# Stepwise changes to a minibinder against an HTH dtxR-type domain protein

The target was an HTH dtxR-type domain-containing protein from the Terrabacteria group.

Target sequence: MTSSELNYLIKLDLLRKDNEIVRMTMLAKEAGVSKPSMLQALEKFEKMNILKKDDKNILFTEEGKKMFDDYKLLVDYIANHFIAHCHTKVEQALDDAINAVCAVSDECRNGLTNFIKQMVRK

Starting binder, 63 residues: SEELEILDNMMFAYIMASIGSAVYIKGLKEAGVDPELVEKIDSALNEILDEMKKATEEYRDSI

Predicted starting complex, target first:
Amino acid sequence: MTSSELNYLIKLDLLRKDNEIVRMTMLAKEAGVSKPSMLQALEKFEKMNILKKDDKNILFTEEGKKMFDDYKLLVDYIANHFIAHCHTKVEQALDDAINAVCAVSDECRNGLTNFIKQMVRK
Amino acid sequence: SEELEILDNMMFAYIMASIGSAVYIKGLKEAGVDPELVEKIDSALNEILDEMKKATEEYRDSI
């Protein structure tokens, strides 16, 4: 997954919190990209079973939501530390965290998310 | 609490070291560095990361 693709999924998650229906045009506007670029990304996400469409409404699949939540856990953890220690603005801290998370393999990411989950026991 | 902040900072340091190590090894491979040297460096980094993880876990268990 690229940094741009992860950013699109983060934007989708945010839009879905405030909107019952999220259309491709809304997501393209929120991500600041062209409609053709967003359409290409959505086709890839559907092929990977990350997203699905219900009519024009863009939704996470159950599998896609689980995968996204793991990415988001690591991104948020790192971004919060960038804010606390580097005093970066929230948007910049998020961008930096997305880039860091996308710089490593799925195996490395899975190991790091599992590490966080194990260290924060209930 | 102060102990939880220490633990959280140790966890963050381990996470960033792990990411940095992986990115560095990828860079060595892309630069065409001798695969035998790359493997030696990768092995040494993983040994350090394993010890950092162990120390972090032991601290968590002590509090």

Every structure, contact and binding effect described here is a computed estimate, and only experiments could confirm it.

1. The first step made two changes in the binder's first helix, Tyr14 to Arg and Met16 to Asn. Together they were expected to lower affinity for the target, and by a large margin. In the parent, Tyr14 lay against the target's Phe115, and Met16 rested on the target's Ile78 and Phe82. With the changes, the model no longer placed the binder reliably, so no new contacts could be read. A likely reason is that a charged and a polar side chain were poor company for these largely nonpolar target residues. The parent stayed as it was.

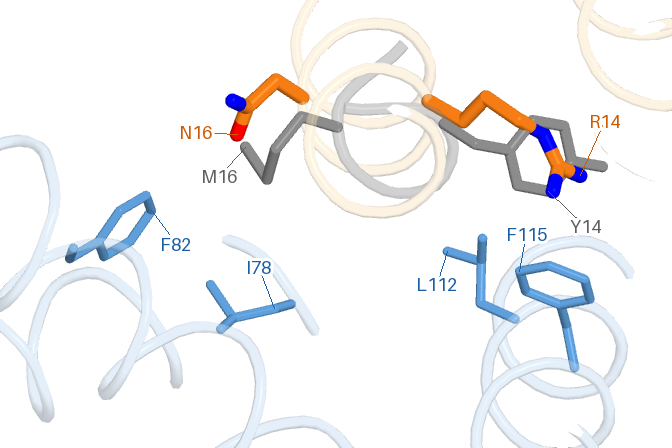
Close-up of Tyr14 to Arg and Met16 to Asn, with old side chains in gray, new ones in orange, and the target's Ile78, Phe82, Leu112 and Phe115 in blue. These views use one predicted model apiece and draw its polar contacts as dashes; a bond that most other predictions lack is treated as absent in the text.

2. In the second helix, Ile41 was changed to Val and Lys53 to Tyr. Predicted affinity class for the pair: unaltered. Residue 41 had no steady contact with the target before or after. Lys53 had lain against the target's Phe115; Tyr53 kept that contact and added the target's Met119. Nearby, the binder's Met11 picked up the target's Ile116, and Glu57 picked up Met119. The extra contacts suggest that an aromatic ring suited this patch at least as well as lysine did, though they brought no predicted gain. The parent was kept.

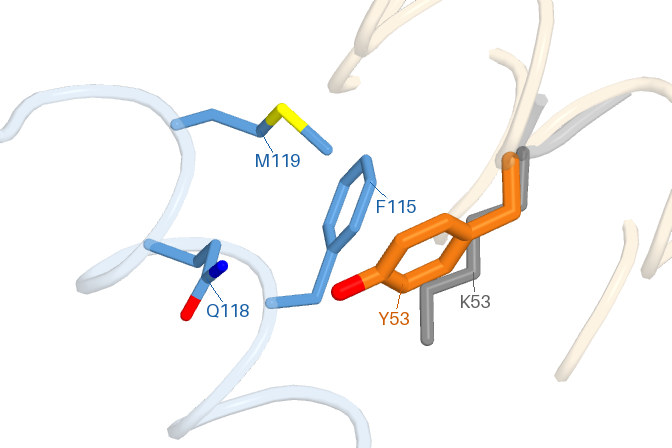
Close-up of Lys53 to Tyr, with the target's Phe115, Gln118 and Met119.

3. This step changed Asn9 to Met and Met11 to Ser, both in the first helix. The predicted binding outcome, with the parent as the point of comparison, was a loss. Asn9 had made a hydrogen bond to the target's His85, while Met11 had packed against the target's Phe115 and Met119. Neither new side chain could be placed with confidence. The pair put a nonpolar side chain where a hydrogen bond had been and a small polar one where nonpolar packing had been, which may explain the result. The parent did not change.

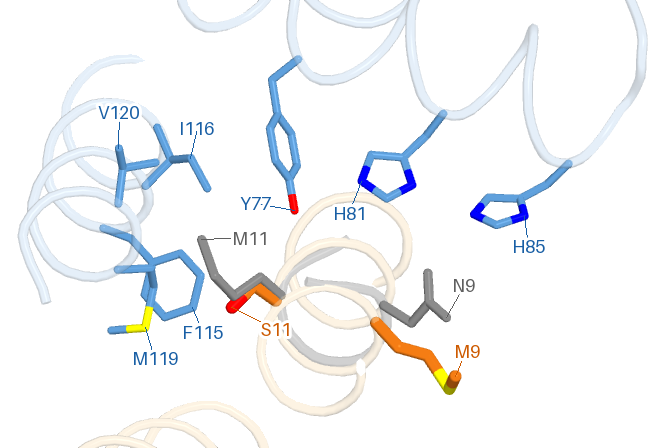
Close-up of Asn9 to Met and Met11 to Ser, with the target's Tyr77, His81, His85, Phe115, Ile116, Met119 and Val120.

4. Two first-helix residues became phenylalanine: Leu7 to Phe and Ile19 to Phe. With both in place, the overall complex was predicted to be more loosely bound. Leu7 had only grazed the target's Met119, so it had little to lose. Ile19 had sat against the target's Val104 and Leu112. The modelled binding pose became unreliable, leaving no contacts to compare. Perhaps the larger ring at position 19 did not fit where isoleucine had, but the two changes were not separated. The parent carried on.

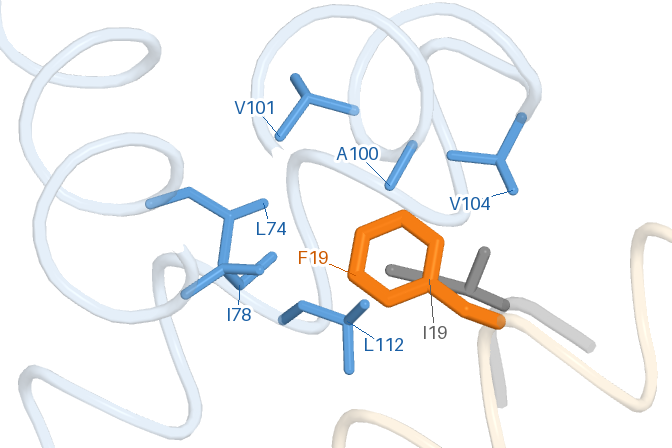
Close-up of Ile19 to Phe, with the target's Leu74, Ile78, Ala100, Val101, Val104 and Leu112.

5. Val38 to Thr and Leu49 to Val were made in the second helix. With the parent as the baseline, the pair was predicted to keep affinity for the target where it was. Neither original residue had a steady contact with the target, and neither replacement gained one. The simplest inference is that modest changes in size and polarity mattered little at positions that did not touch the target. With no predicted advantage, the pair was not carried forward.

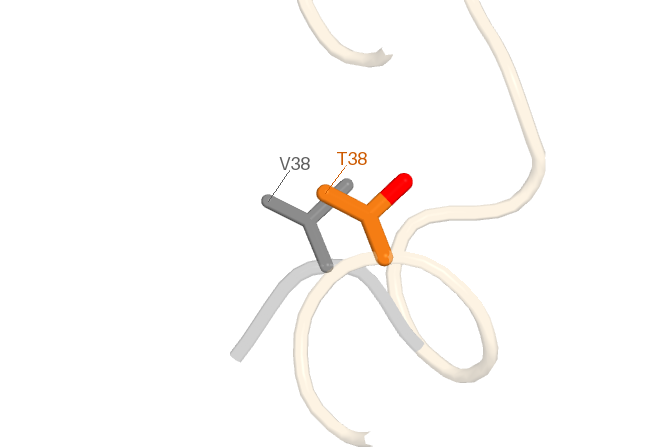
Close-up of Val38 to Thr, where no target residue is close enough to be drawn.

6. Val23 to Tyr, in the first helix, was paired with Arg60 to Gln, in the second. Predicted affinity annotation for the pair: decline from the parent. Val23 had just brushed the target's Ala103. Arg60 had done more: its side chain hydrogen-bonded to the backbone of the target's Gln118 and packed on Met119 and Arg121, despite having the same charge as Arg121. The changed complex had no dependable placement. Glutamine is shorter than arginine and uncharged, which may have cost some of those contacts, but Tyr23 could equally have contributed. The parent stood.

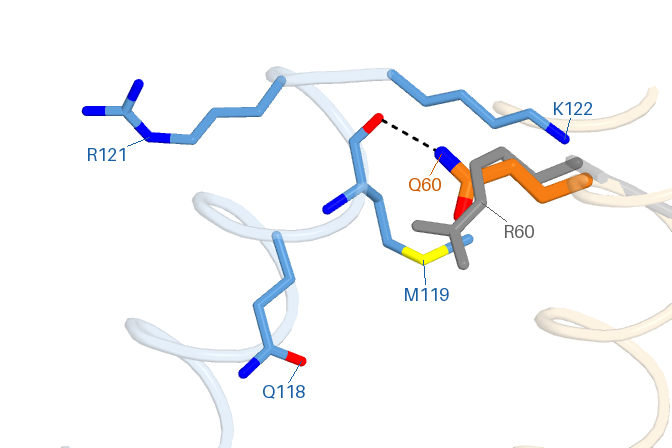
Close-up of Arg60 to Gln, with the target's Gln118, Met119, Arg121 and Lys122.

7. Ile19 to Val in the first helix came together with Arg60 to Glu in the second. The pair was expected to lower affinity for the target. Ile19 had packed on the target's Val104 and Leu112, and Arg60 had held the backbone of Gln118 while lying over Met119 and Arg121. Once more, the prediction gave no trustworthy pose. Glutamate would have removed the like-charge pairing with the target's Arg121, so charge there does not account for the loss. Valine's smaller size may have weakened the packing at position 19. The parent remained in place.

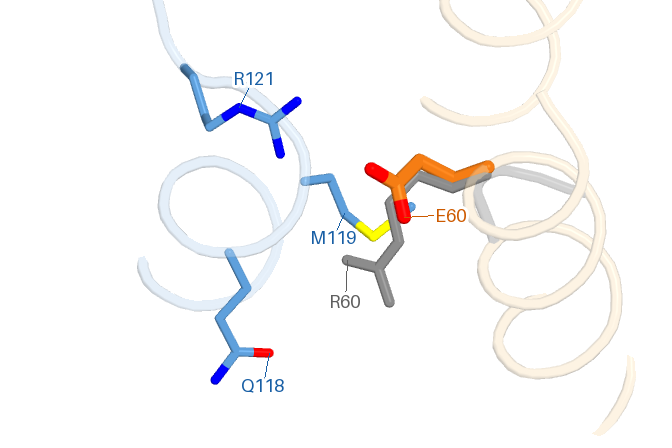
Close-up of Arg60 to Glu, with the target's Gln118, Met119 and Arg121.

8. Ala13 to Gln, in the first helix, was combined with Lys53 to Tyr, in the second. Predicted affinity class for the pair: improved. Residue 13 had no steady target contact either way. Tyr53 packed on the target's Phe115 and Met119 and also hydrogen-bonded to Gln118. Elsewhere in the second helix, Glu57 gained a hydrogen bond to Gln118 and packing on Met119, and Asp61 formed a salt bridge with the target's Lys122. Tyrosine offers both a ring and a polar group, which may suit this mixed patch. Still, the same change at 53 had made no difference alongside Ile41 to Val, so the gain cannot be credited to it alone. Both changes were carried into the new parent.

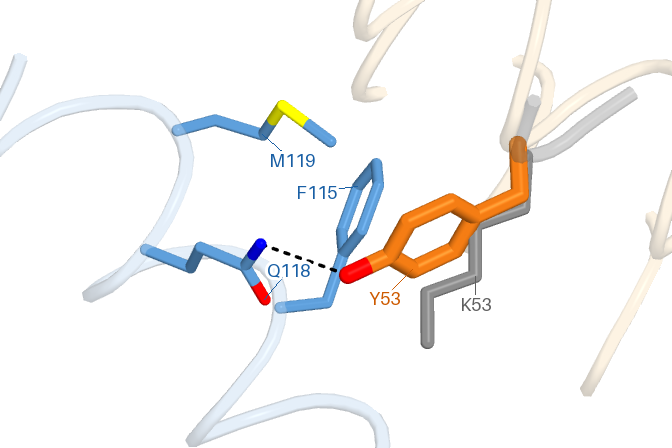
Close-up of Lys53 to Tyr, with the target's Phe115, Gln118 and Met119.

9. Phe12 to Ala and Ser18 to Val were made in the first helix. The predicted binding outcome, with the parent as the point of comparison, was a large gain. The contacts at position 12 would have argued otherwise: Phe12 had packed on the target's Tyr77, Ile78, His81, Phe82 and His85, whereas Ala12 touched only His81. Asp8 lost its backbone hydrogen bond to Tyr77 and its hydrogen bond to His81, and Glu57 lost its hydrogen bond to Gln118. On the other side, Val18 packed on the target's Leu112, which Ser18 had scarcely reached, while Met16 gained Ile78 and Ile19 gained Ala100. Valine's nonpolar side chain may have helped beside Leu112, but the contacts do not account for the size of the gain. Both changes entered the new parent.

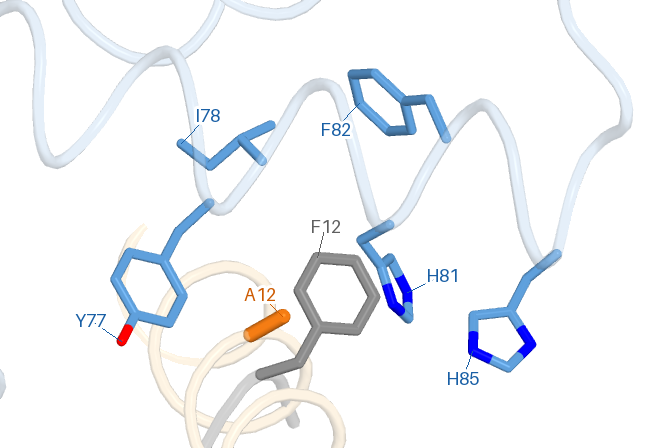
Close-up of Phe12 to Ala, with the target's Tyr77, Ile78, His81, Phe82 and His85.

10. Two second-helix residues exchanged one positive side chain for another: Lys40 to Arg and Arg60 to Lys. With both, the overall complex was predicted to be much more loosely bound. Residue 40 had no steady target contact before or after. Arg60 had hydrogen-bonded to the backbone of the target's Gln118 and packed on Met119 and Lys122; Lys60 kept only Met119. Asn9 gained a hydrogen bond to the target's His85, which evidently did not compensate. Since the charge was unchanged, the lost hydrogen bond is a plausible part of the cause. The parent was retained.

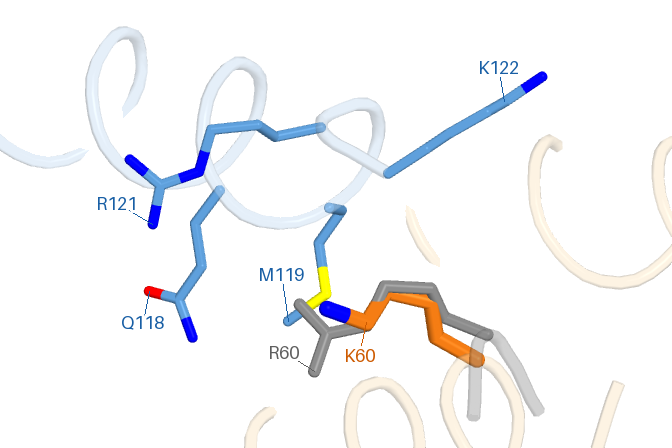
Close-up of Arg60 to Lys, with the target's Gln118, Met119, Arg121 and Lys122.

11. Leu7 to Val and Ile15 to Pro were introduced in the first helix. With the parent as the baseline, the pair was predicted to lower affinity for the target sharply. Leu7 had made only marginal contact with Met119. Ile15 was central, packing on the target's Leu74, Tyr77, Ile78, Leu112, Phe115 and Ile116. No settled pose came back from the prediction. Proline commonly disrupts a helix when placed within one, and that is the likeliest reason here. The parent was left alone.

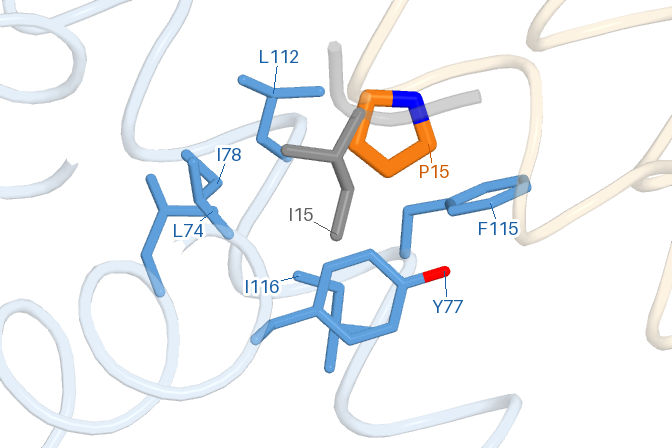
Close-up of Ile15 to Pro, with the target's Leu74, Tyr77, Ile78, Leu112, Phe115 and Ile116.

12. Ile19 to Leu, in the first helix, was joined by Glu57 to Val, in the second. Predicted affinity annotation for the pair: large decline from the parent. Leu19 still packed on the target's Val104 and Leu112, but exchanged Ala100 for Ile78. Glu57 had packed on the target's Met119, which Val57 hardly reached, and Tyr53 lost its own packing on Met119. Met16 gained the target's His81. Valine is shorter than glutamate, which may explain the thinner cover over Met119, though these shifts look small for so large a predicted loss. The parent was unchanged.

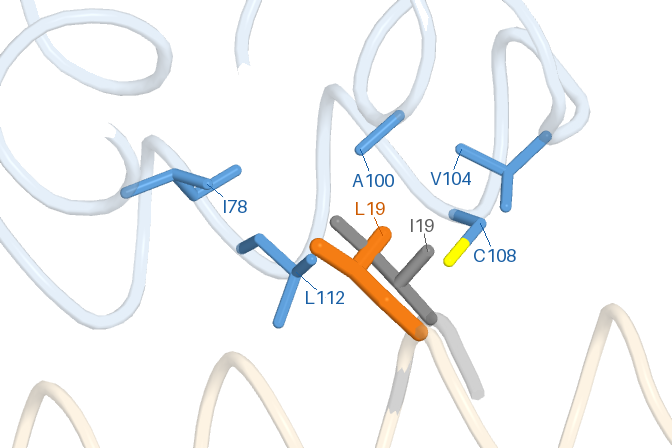
Close-up of Ile19 to Leu, with the target's Ile78, Ala100, Val104, Cys108 and Leu112.

13. Tyr14 to Leu and Ile19 to Tyr were made in the first helix. The pair was expected to lower affinity for the target by a wide margin. Tyr14 had packed on the target's Phe115, and Ile19 on Ala100, Val104 and Leu112. The changed binder could not be positioned with confidence. Leucine is nonpolar but lacks the ring that had faced Phe115, and this may have mattered; the bulkier Tyr19 is an equally open suspect. The parent continued.

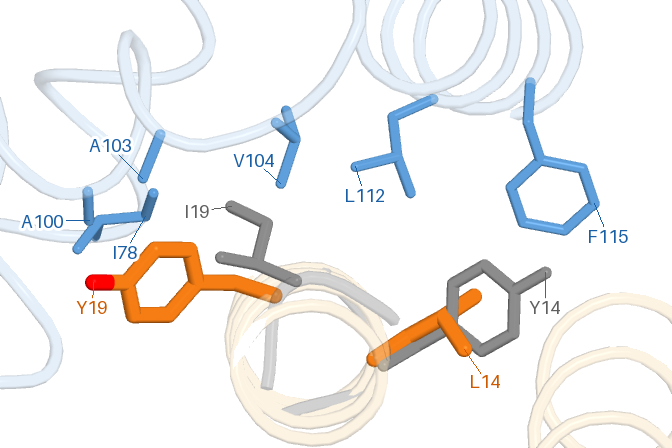
Close-up of Tyr14 to Leu and Ile19 to Tyr, with the target's Ile78, Ala100, Ala103, Val104, Leu112 and Phe115.

14. Ala22 to Leu, in the first helix, was made with Asp61 to Leu, in the second. Predicted affinity class for the pair: strongly compromised. At position 22 the contacts grew, from a light touch on the target's Val104 to packing on both Val104 and Cys108. Asn9 also gained a hydrogen bond to His85. At the other end, Leu61 lost the slight contact Asp61 had made with Lys122, and Arg60 lost its hydrogen bond to the backbone of Gln118. Removing a negative charge near the target's Lys122 may have hurt. Neither change was kept.

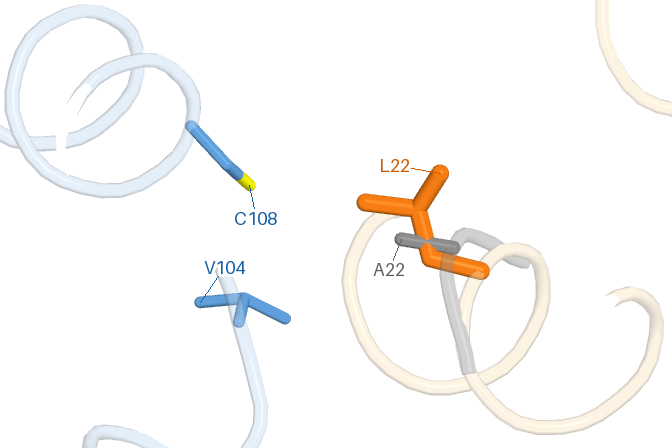
Close-up of Ala22 to Leu, with the target's Val104 and Cys108.

15. Val23 and Lys26, both in the first helix, were each changed to Ile. The predicted binding outcome, with the parent as the point of comparison, was a heavy loss. Val23 had lightly touched the target's Ala103 and Val104; Ile23 packed on Ala103. Residue 26 had no steady target contact in either form, and Asn9 gained a hydrogen bond to His85. Nothing in these contacts explains the loss. The parent held.

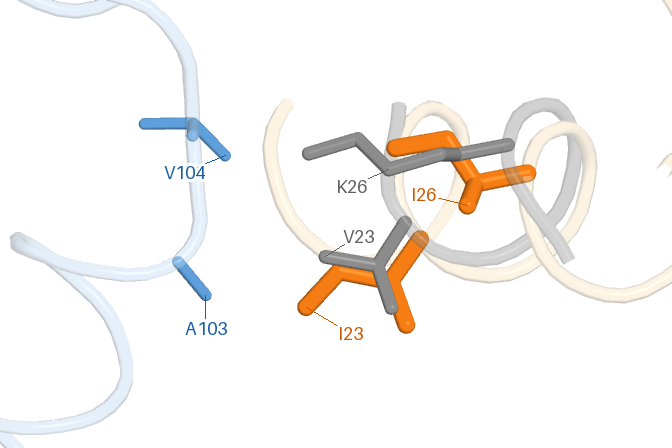
Close-up of Val23 to Ile and Lys26 to Ile, with the target's Ala103 and Val104.

16. Asn9 to Asp, in the first helix, was paired with Arg60 to His, in the second. With both, the overall complex was predicted to be more loosely bound. Yet Asp9 made a hydrogen bond to the target's His85, which Asn9 had barely touched. His60 kept its packing on Met119 and Lys122, and its side chain hydrogen-bonded to the backbone of Met119 instead of Gln118; its own backbone also bonded to Lys122. The one clear loss was Tyr53's packing on Met119. That seems a thin explanation, so the cause stays open. The parent was not replaced.

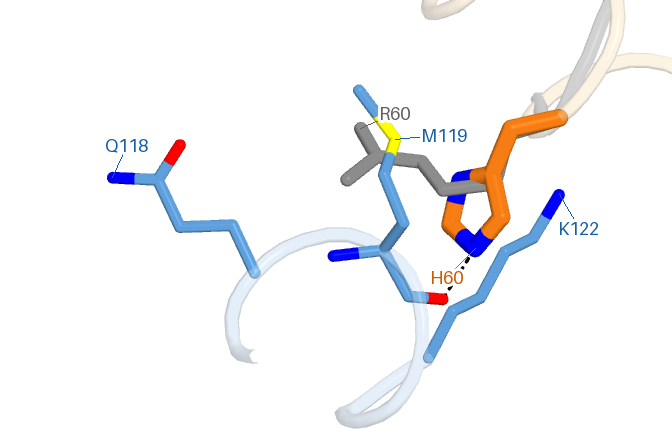
Close-up of Arg60 to His, with the target's Gln118, Met119 and Lys122.

17. Tyr53 to Ala and Thr56 to Ser trimmed two neighboring side chains in the second helix. With the parent as the baseline, the pair was predicted to lower affinity for the target. Tyr53 had packed on the target's Phe115 and Met119 and hydrogen-bonded to Gln118; Ala53 only skimmed Phe115. Thr56 had packed on Phe115 and Met119, which Ser56 met only lightly. Ile15 lost Phe115 as well, while Asn9 gained packing and a hydrogen bond at His85. The smaller side chains probably left Phe115 and Met119 less well covered. The parent stayed.

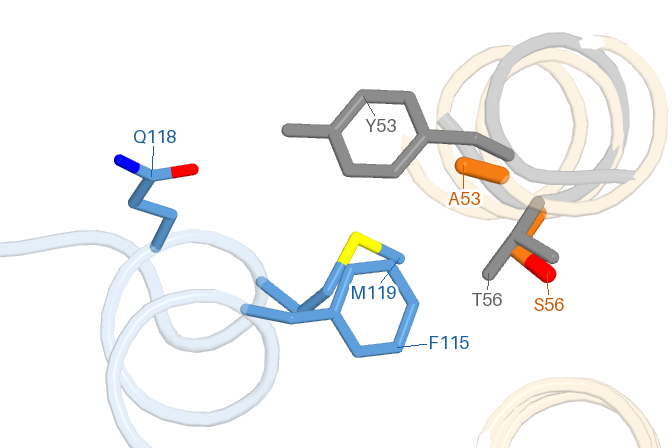
Close-up of Tyr53 to Ala and Thr56 to Ser, with the target's Phe115, Gln118 and Met119.

18. In the first helix, Met11 was changed to Ile and Ile15 to Leu. Predicted affinity annotation for the pair: improvement over the parent. Ile11 kept the target's Tyr77, Phe115 and Met119 but gave up Ile116. Leu15 packed on the same six residues as Ile15 had: Leu74, Tyr77, Ile78, Leu112, Phe115 and Ile116. Asn9 gained a hydrogen bond to His85. Both positions stayed nonpolar, in keeping with their surroundings, but the contacts changed too little to explain the gain. The two changes were carried forward together.

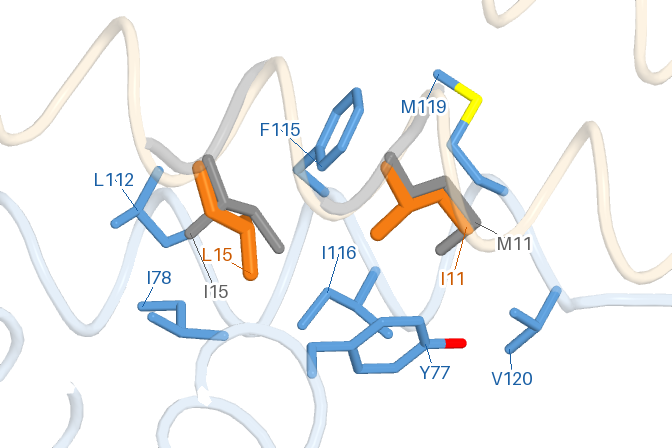
Close-up of Met11 to Ile and Ile15 to Leu, with the target's Tyr77, Ile78, Leu112, Phe115, Ile116, Met119 and Val120.

19. Asn9 to Ser, in the first helix, was made with Glu57 to Met, in the second. The pair was expected to lower affinity for the target greatly. Asn9 had hydrogen-bonded to the target's His81 and His85 and packed on His85; Ser9 only grazed His85. Met57 packed on the target's Met119, just as Glu57 had. Serine's shorter side chain may have been unable to keep the hydrogen bonds, though the loss of charge at 57 cannot be ruled out. The parent was kept, and it was the best design overall: the start with Met11 to Ile, Phe12 to Ala, Ala13 to Gln, Ile15 to Leu, Ser18 to Val and Lys53 to Tyr. Its predicted binding was far better than that of the start.

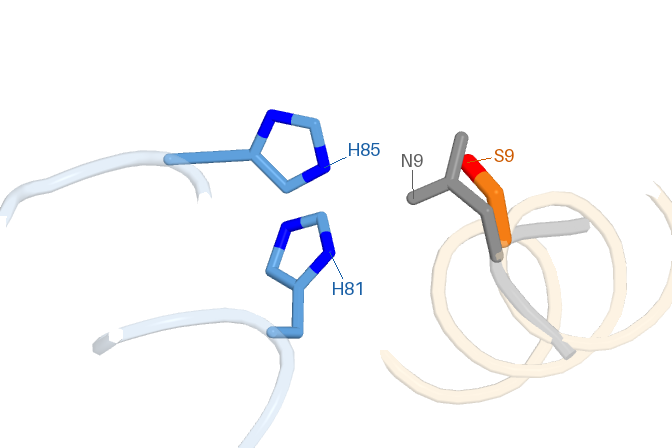
Close-up of Asn9 to Ser, with the target's His81 and His85.

Final binder: SEELEILDNMIAQYLMAVIGSAVYIKGLKEAGVDPELVEKIDSALNEILDEMYKATEEYRDSI

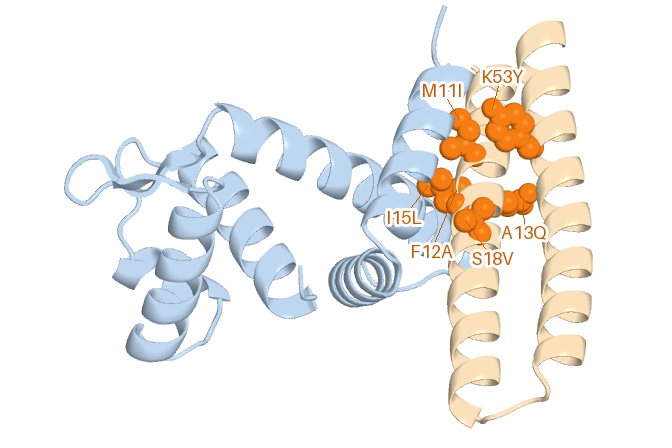
The whole final complex, with the target in pale blue, the binder in pale orange, and the side chains that differ from the start as orange spheres.

What this target wants from a binder, as far as the predictions go, is a nonpolar stripe along the first helix with polar contacts at its edges. Position 15 is the center. It favors a large nonpolar side chain, isoleucine or leucine, against the target's Leu74, Tyr77, Ile78, Leu112, Phe115 and Ile116; proline there came with a large predicted loss. Position 11 favors methionine or isoleucine over serine. Position 19 favors isoleucine: valine, leucine, phenylalanine and tyrosine all appeared in losing pairs. Tyrosine is favored at 14, facing Phe115, over arginine or leucine. Alanine at 12 and valine at 18 arrived together with a large predicted gain, and their shares are unknown.

At the edges, the predictions favor asparagine at 9, near His81 and His85, and arginine at 60, reaching the backbone of Gln118. Every replacement tried at either position fell in a losing pair, even some that kept hydrogen bonds. Tyrosine at 53 covers Phe115 and Met119; it was neutral in one pair and part of a gain in another, while alanine there went with a loss. Glutamate at 57 is better left alone.

The predictions advise against polar or charged side chains facing the nonpolar stripe, proline within the helix, and larger side chains at 22 or 23, even where they add contacts. These cautions come from paired changes, so each is a lead and not a rule. Positions 38, 41 and 49, away from the target, tolerated mild changes. Contact lists alone were an uneven guide: some predicted gains came with fewer contacts, and some losses with more.